Designing a minibinder for a Paenibacillus helix-turn-helix protein

An arginine on a target loop, offering both a positive charge and a long hydrocarbon stem, meets two side chains of the starting binder. The target is an HTH cro/C1-type domain-containing protein from Paenibacillus, and the minibinder has 77 residues. All structures and outcomes here are model predictions, untested by experiment.

Target: MRVTRGRCLLQDWIDSKGWTQAEYAKRSGRPKRIISHFCNNERVMKPEDEYAASLIFDCRMEDLHEWIVVQDDKE

Starting binder: STEAAIFDAIDYMVEDLTREDFDRIMSSDDVAEAIVRFLLAKGFDDSDMNYFISSNRYDLGEYYPGVAAAYERLKNQ

Predicted complex (target, then binder):
Amino acid sequence: MRVTRGRCLLQDWIDSKGWTQAEYAKRSGRPKRIISHFCNNERVMKPEDEYAASLIFDCRMEDLHEWIVVQDDKE
Amino acid sequence: STEAAIFDAIDYMVEDLTREDFDRIMSSDDVAEAIVRFLLAKGFDDSDMNYFISSNRYDLGEYYPGVAAAYERLKNQ
Repeated sequence: MRVTRGRCLLQDWIDSKGWTQAEYAKRSGRPKRIISHFCNNERVMKPEDEYAASLIFDCRMEDLHEWIVVQDDKE
Repeated sequence: STEAAIFDAIDYMVEDLTREDFDRIMSSDDVAEAIVRFLLAKGFDDSDMNYFISSNRYDLGEYYPGVAAAYERLKNQ
């Protein structure tokens, strides 16, 4: 099995609350610059960033990205 | 290695980290201070620096206390 991280969904979650990136930065204690980089896929969220987002949005950490899973059962 | 973890921590913050700059940092007499001076020279503000220090506590390993202390000394200069 192969697993690849897809698109970051942080902006979608921020939008779902009606917030700006600046509001999320304030709530998460993370710099707005870093939040912008996550949302634009310029920087990969660290586990700590995913966990903070999961608490704020009441979701799972894996819900912060799309995932591509390929099964290799037929080798 | 500890050096690989420190490289990755700094590289996460600085898009243009070169091996040359990293080697200069790690060969410094005070590596923790050298890390902080390098990042401050990139124009990172208090929010960026606090994020760097808190997010890399584990990866900074033995240098973590020195980095935190060096930032407190240097941030008002």

That arginine is the target's Arg43. Below, mutated residues always belong to the binder, and the residues they touch to the target. Each design is made from and compared with the baseline, the best design so far.

Design 1. What does histidine do in place of Tyr12? This helix 1 tyrosine lies against the target's Arg43 and Lys46, with backbone hydrogen bonds to Arg43 and Val44. Result: Predicted affinity falls. The model cannot place the binder reliably, perhaps because the smaller ring cannot span the same contacts.

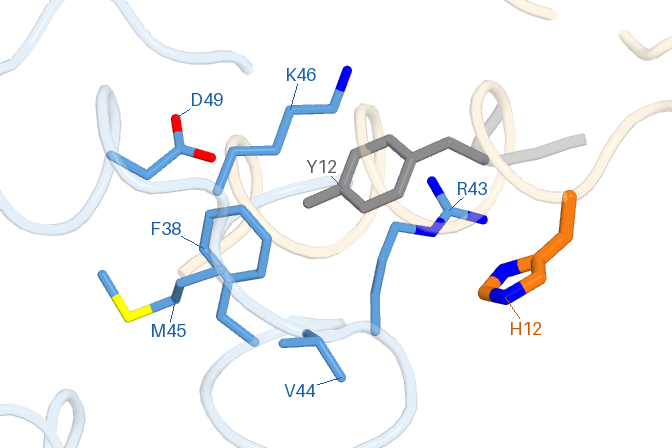
Histidine (orange) in place of Tyr12 (gray), overlaid on the baseline pose, with target residues including Arg43, Val44 and Lys46 in blue. Throughout, dashed lines are the polar contacts of just the one model drawn; the description keeps to bonds found in a majority of the models.

Design 2. What about tyrosine in place of Ser55, which grazes the target's Lys46 and Glu48 from helix 4? Result: The design is less likely to bind, by the model. No dependable pose emerges, and the ring may be too bulky here.

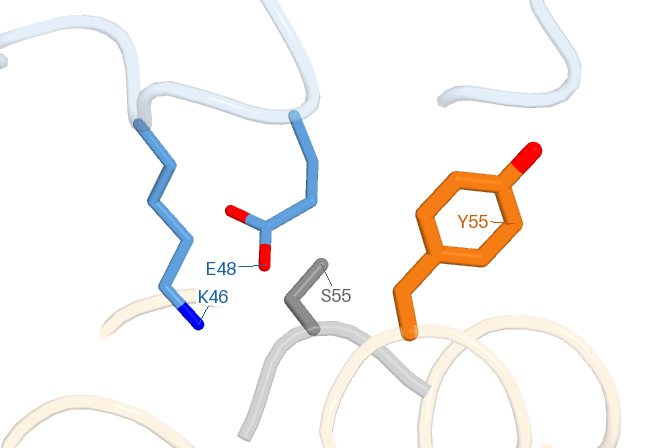
Tyrosine in place of Ser55, beside target Lys46 and Glu48.

Design 3. How does histidine fare in place of Tyr64, a helix 5 residue without lasting target contact? Result: Predicted affinity falls. The binder's placement becomes uncertain, for reasons the contacts do not reveal.

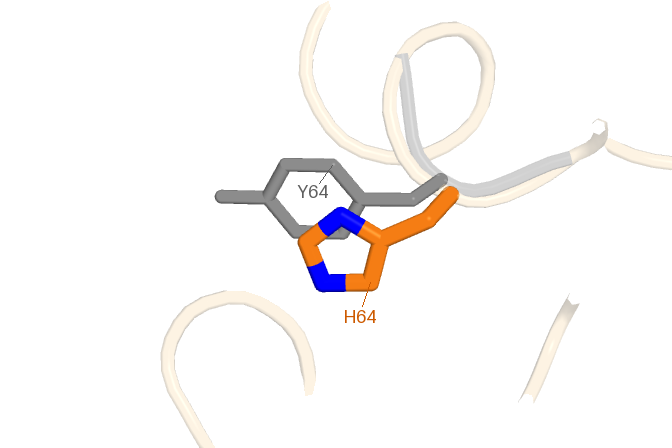
Histidine in place of Tyr64, overlaid on the baseline pose, with no target residue nearby.

Design 4. What follows from valine in place of Tyr12 and asparagine in place of Asp48? The tyrosine holds the target's Arg43 loop, while the aspartate, on helix 4, forms a salt bridge with Arg33. Result: By the model, binding is less likely. The pose is unresolved, and losing either the ring or the charge could be responsible.

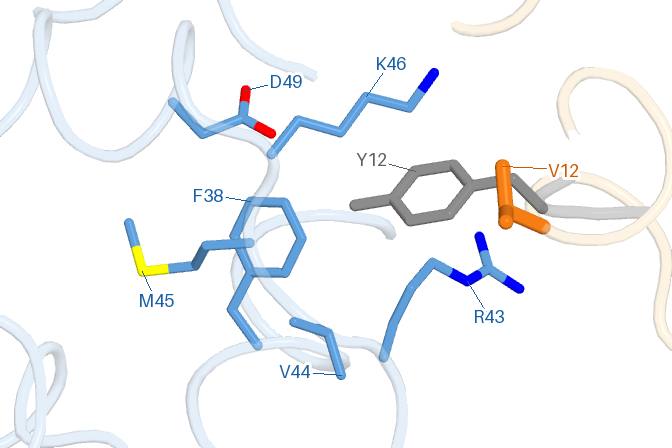
Valine in place of Tyr12, overlaid on the baseline pose near target Arg43, Val44 and Lys46.

Design 5. What happens with leucine in place of Glu15, a loop residue that forms a salt bridge with the target's Arg43? Result: Predicted affinity rises sharply, and this becomes the baseline. Leu15 rests against His37, Glu42 and Arg43. Elsewhere on the binder, Asp11 gains a salt bridge and a backbone hydrogen bond to Arg43, Tyr12 reaches Ile34, and Asn56 loses its hydrogen bond to Lys46. Leucine probably covers the histidine ring and neighbouring hydrocarbon stems while Asp11 takes over the charge pairing.

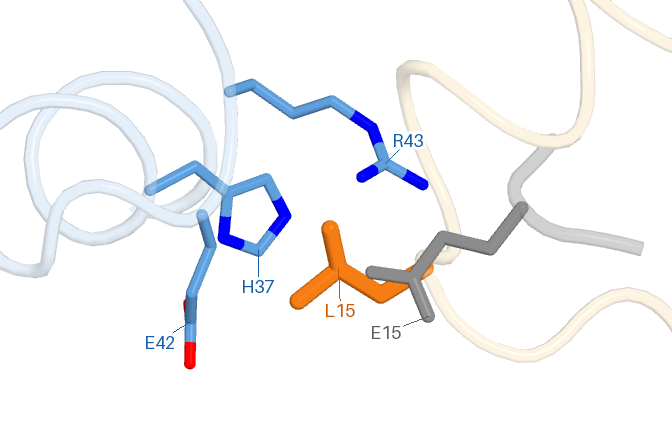
Leucine in place of Glu15, beside target His37, Glu42 and Arg43.

Design 6. What comes of glycine in place of Leu39, on helix 3, with histidine in place of Tyr64? Neither original residue keeps contact with the target. Result: Predicted affinity is about the same, so the baseline stays. Both positions remain off the interface. The binder's Ser55 settles against Lys46, and its Met13 loses a backbone hydrogen bond to His37.

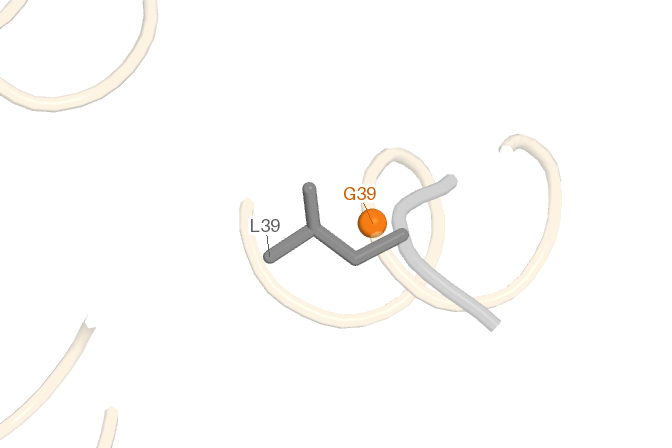
Glycine in place of Leu39, with no target residue nearby.

Design 7. And glycine in place of Leu39 with aspartate in place of Pro65, on helix 5, both outside the interface? Result: The design is about as likely to bind, by the model, and is set aside. Neither new residue engages the target. The binder's Met13 again loses its bond to His37, which suggests that bond is dispensable.

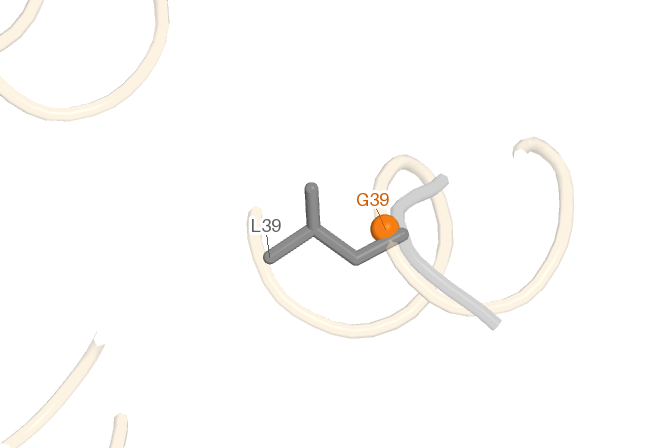
Glycine in place of Leu39, with no target residue close enough to draw.

Design 8. What about serine in place of Tyr12 and leucine in place of Phe44? The tyrosine touches the target's Ile34, Arg43, Val44 and Lys46, and the loop phenylalanine leans on Arg33. Result: Predicted affinity falls. Leu44 still meets Arg33, but Ser12 has only contact with Arg43 and a backbone hydrogen bond to His37, and the binder's Ser47 leaves Pro31. The missing tyrosine ring is a plausible cause, though the mutations are not separated.

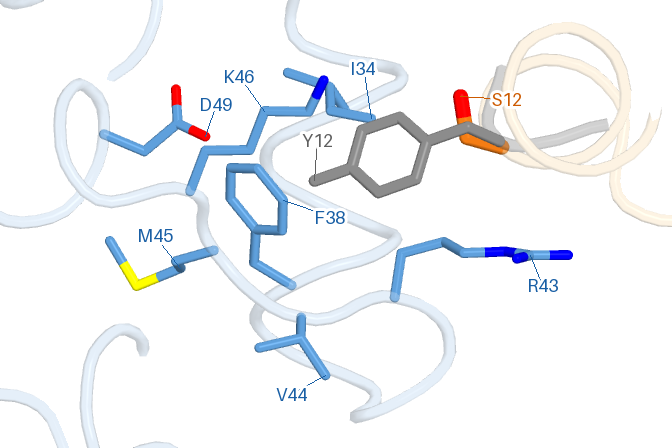
Serine in place of Tyr12, near target Ile34, Arg43, Val44 and Lys46.

Design 9. How do valine in place of Leu17 and aspartate in place of Ser47 fare? The loop leucine has no regular target partner, while the helix 4 serine sits against Pro31. Result: The model makes binding less likely. Val17 stays off the target and Asp47 only brushes Pro31. The binder's Tyr12 trades its hydrogen bonds to Arg43 and Val44 for contacts with Phe38 and Asp49. A charge beside the nonpolar proline may shift the binder, though Val17 could contribute.

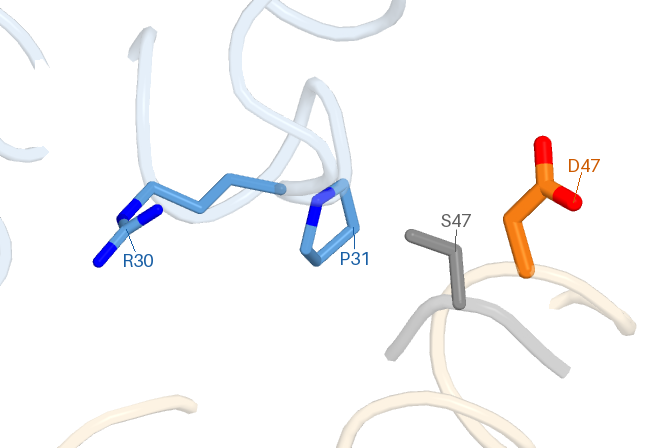
Aspartate in place of Ser47, beside target Arg30 and Pro31.

Design 10. What follows from leucine in place of Asp48 and histidine in place of Asn56? On helix 4, the aspartate lies against the target's Arg33 in a salt bridge, and the asparagine skims Lys46. Result: Predicted affinity falls steeply. No reliable pose remains. The lost charge pair is a likely reason, although the histidine may share the blame.

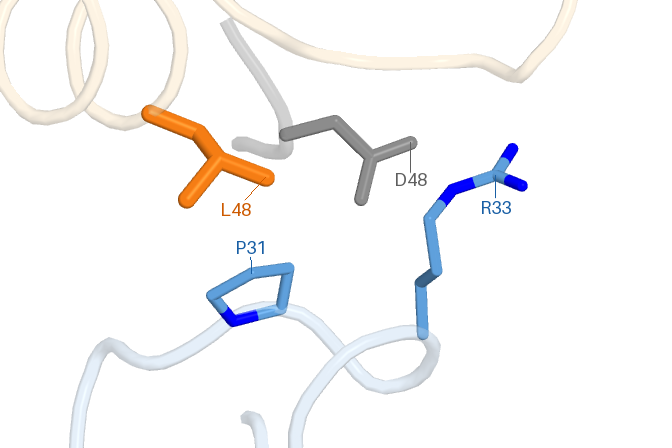
Leucine in place of Asp48, overlaid on the baseline pose near target Pro31 and Arg33.

Design 11. What happens with isoleucine in place of Leu15 and glutamine in place of Phe44? The leucine covers the target's His37, Glu42 and Arg43, and the phenylalanine covers Arg33. Result: The design is far less likely to bind, by the model, which cannot settle on a pose. Isoleucine branches nearer the backbone and glutamine is polar, so either could spoil the packing.

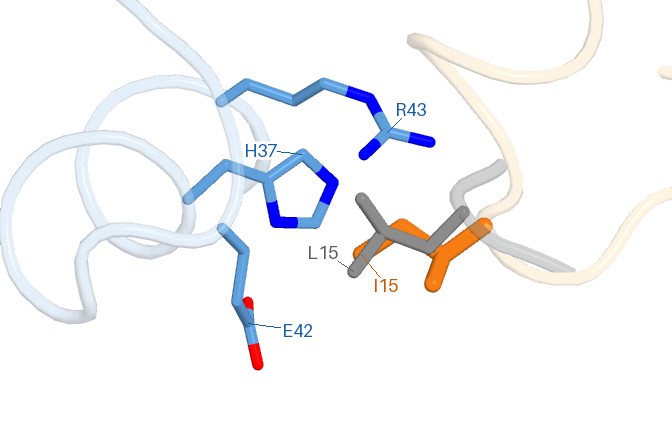
Isoleucine in place of Leu15, overlaid on the baseline pose near target His37, Glu42 and Arg43.

Design 12. What does proline do in place of Leu15, against those same three target residues? Result: Predicted affinity falls. Pro15 only grazes His37 and Arg43, although the binder's Asn56 regains its hydrogen bond to Lys46. The compact, rigid ring probably lacks leucine's reach.

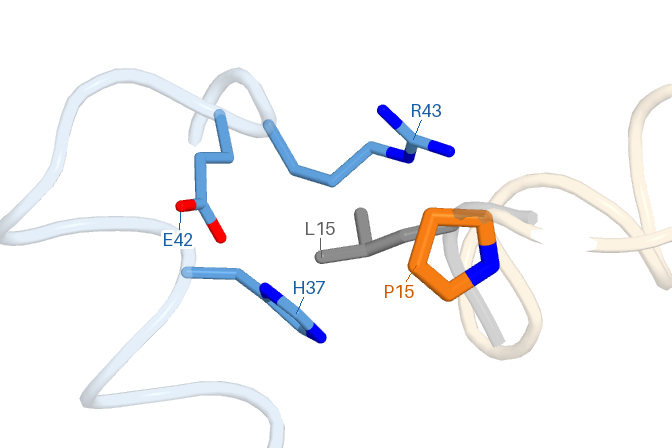
Proline in place of Leu15, beside target His37, Glu42 and Arg43.

Design 13. What about isoleucine in place of Met13 and histidine in place of Leu15? The helix 1 methionine has a backbone hydrogen bond to the target's His37, part of the patch that leucine covers. Result: By the model, binding is much less likely. Ile13 makes its backbone bond to Arg43 instead, and His15 scarcely reaches Glu42 and Arg43. A polar ring may suit this patch poorly, but either mutation could matter.

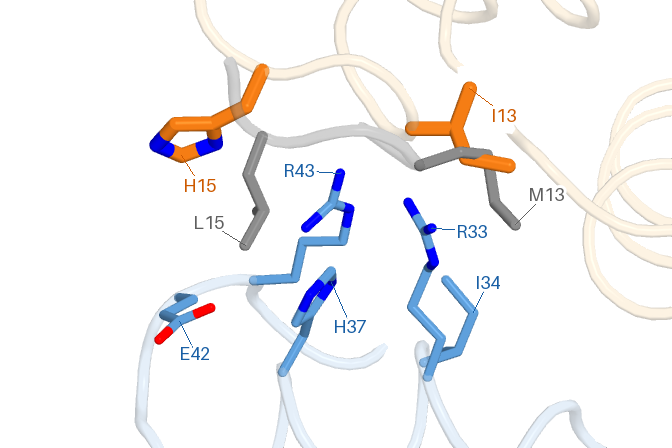
Histidine in place of Leu15 and isoleucine in place of Met13, near target His37, Glu42 and Arg43.

Design 14. What comes of aspartate in place of Glu20, on helix 2, and arginine in place of Asp29, in a loop? Neither original residue has a lasting target contact. Result: Predicted affinity falls. The replacements make none either. The binder's Met13 loses its His37 bond, but that was tolerated earlier, so the contacts leave this unexplained.

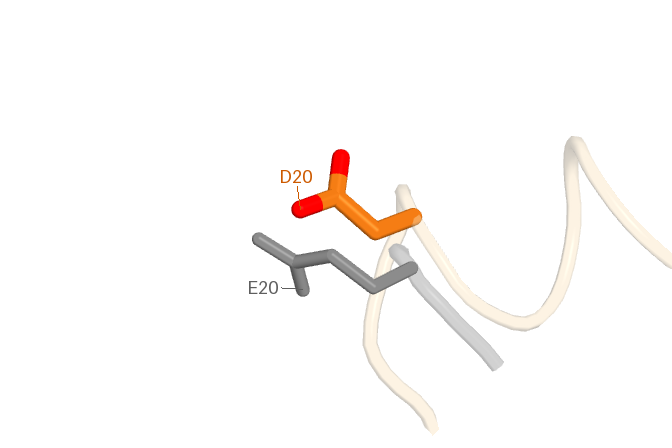
Aspartate in place of Glu20, with no target residue nearby.

Design 15. How does aspartate in place of Pro65, away from the interface, fare alone? Result: Predicted affinity holds roughly level, and the mutation is not kept. Asp65 stays clear of the target, while the binder's Asn56 gains a hydrogen bond to Lys46 without evident benefit.

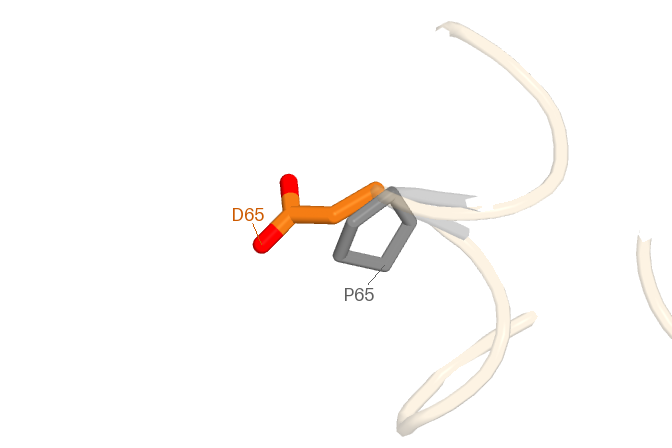
Aspartate in place of Pro65, with no target residue nearby.

Design 16. What follows from aspartate in place of Tyr12 and isoleucine in place of Met13? The tyrosine spans the target's Ile34 and Arg43 loop, and the methionine bonds to His37. Result: Predicted affinity falls a long way. The model finds no convincing pose. A short, charged side chain probably cannot replace the ring's packing, though the isoleucine may also hurt.

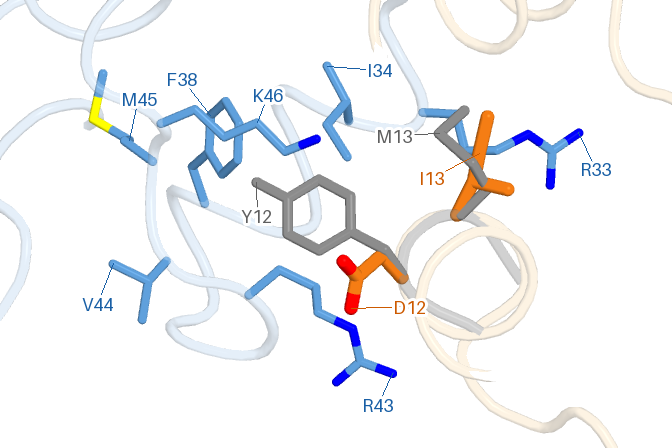
Aspartate in place of Tyr12 and isoleucine in place of Met13, overlaid on the baseline pose near target Ile34, Arg43 and Lys46.

Design 17. What happens with glutamate in place of Tyr58, on helix 4, and aspartate in place of Pro65? Neither original residue touches the target consistently. Result: The design is more likely to bind, by the model, and both mutations join the baseline. Neither makes a lasting contact that would explain this. Since Asp65 alone changed little, Glu58 or the pairing appears responsible, possibly through longer-range attraction to this positively charged site.

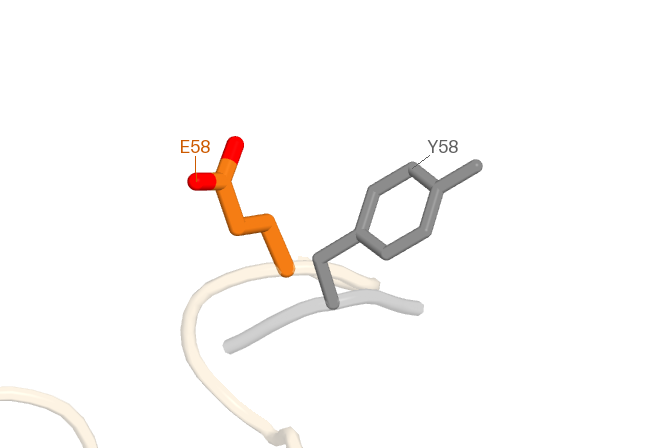
Glutamate in place of Tyr58, with no target residue nearby.

Design 18. What does asparagine do in place of Asp48, the salt-bridge partner of the target's Arg33? Result: Predicted affinity falls sharply, and the binder has no trustworthy pose. Asparagine is nearly the same size but neutral, so this single mutation points to the charge as what matters.

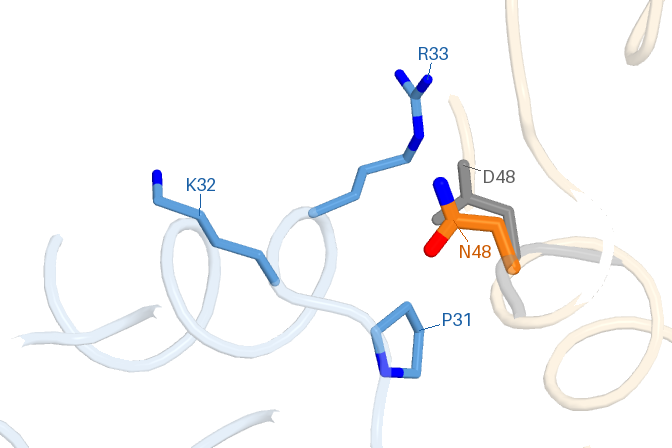
Asparagine in place of Asp48, overlaid on the baseline pose near target Pro31, Lys32 and Arg33.

Design 19. How do glutamate in place of Asp11 and phenylalanine in place of Leu15 fare? The helix 1 aspartate holds the target's Arg43 by a salt bridge and a backbone hydrogen bond, and the leucine covers His37, Glu42 and Arg43. Result: Binding is far less likely, by the model, and the pose is uncertain. Both replacements are larger, so either may crowd Arg43.

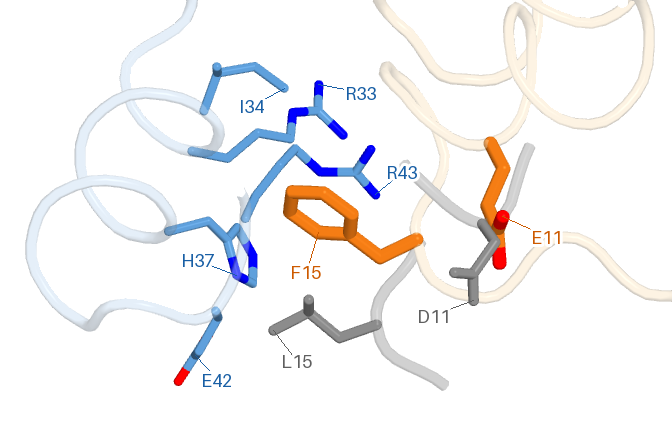
Phenylalanine in place of Leu15 and glutamate in place of Asp11, near target His37, Glu42 and Arg43.

The best overall is design 17, with leucine in place of Glu15, glutamate in place of Tyr58 and aspartate in place of Pro65. Its predicted affinity is far above the starting binder's, and its interface is modelled with confidence.

Final binder: STEAAIFDAIDYMVLDLTREDFDRIMSSDDVAEAIVRFLLAKGFDDSDMNYFISSNREDLGEYYDGVAAAYERLKNQ

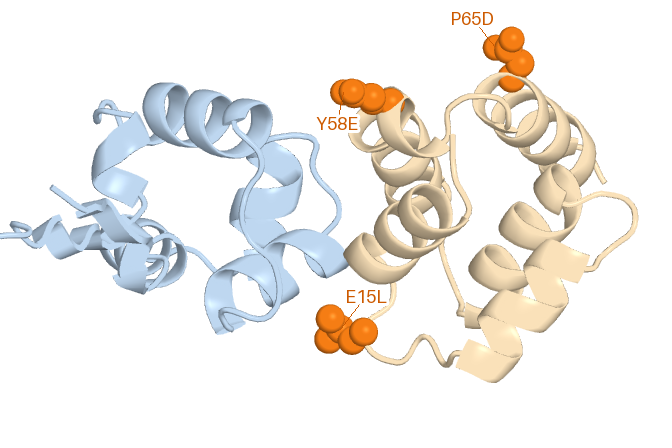
The final complex, with the target pale blue, the binder pale orange and the side chains that differ from the start as orange spheres.

Around the target's Arg43, the predictions favor a binder with Asp11 for charge pairing, Tyr12 for ring packing and hydrogen bonds, and Leu15 for nonpolar cover. At the target's Arg33, they favor a negative charge at binder position 48, with Phe44 alongside. The binder's small Ser47 rests on Pro31, and its Tyr51, never varied, spans Arg30, Pro31, Ile34 and Asp49. Extra negative charge outside the interface may help, depending on position. The predictions favor avoiding a smaller residue at binder position 12, a neutral one at 48 and a bulky one at 55. They also favor keeping leucine at 15, although most alternatives there came paired with another mutation.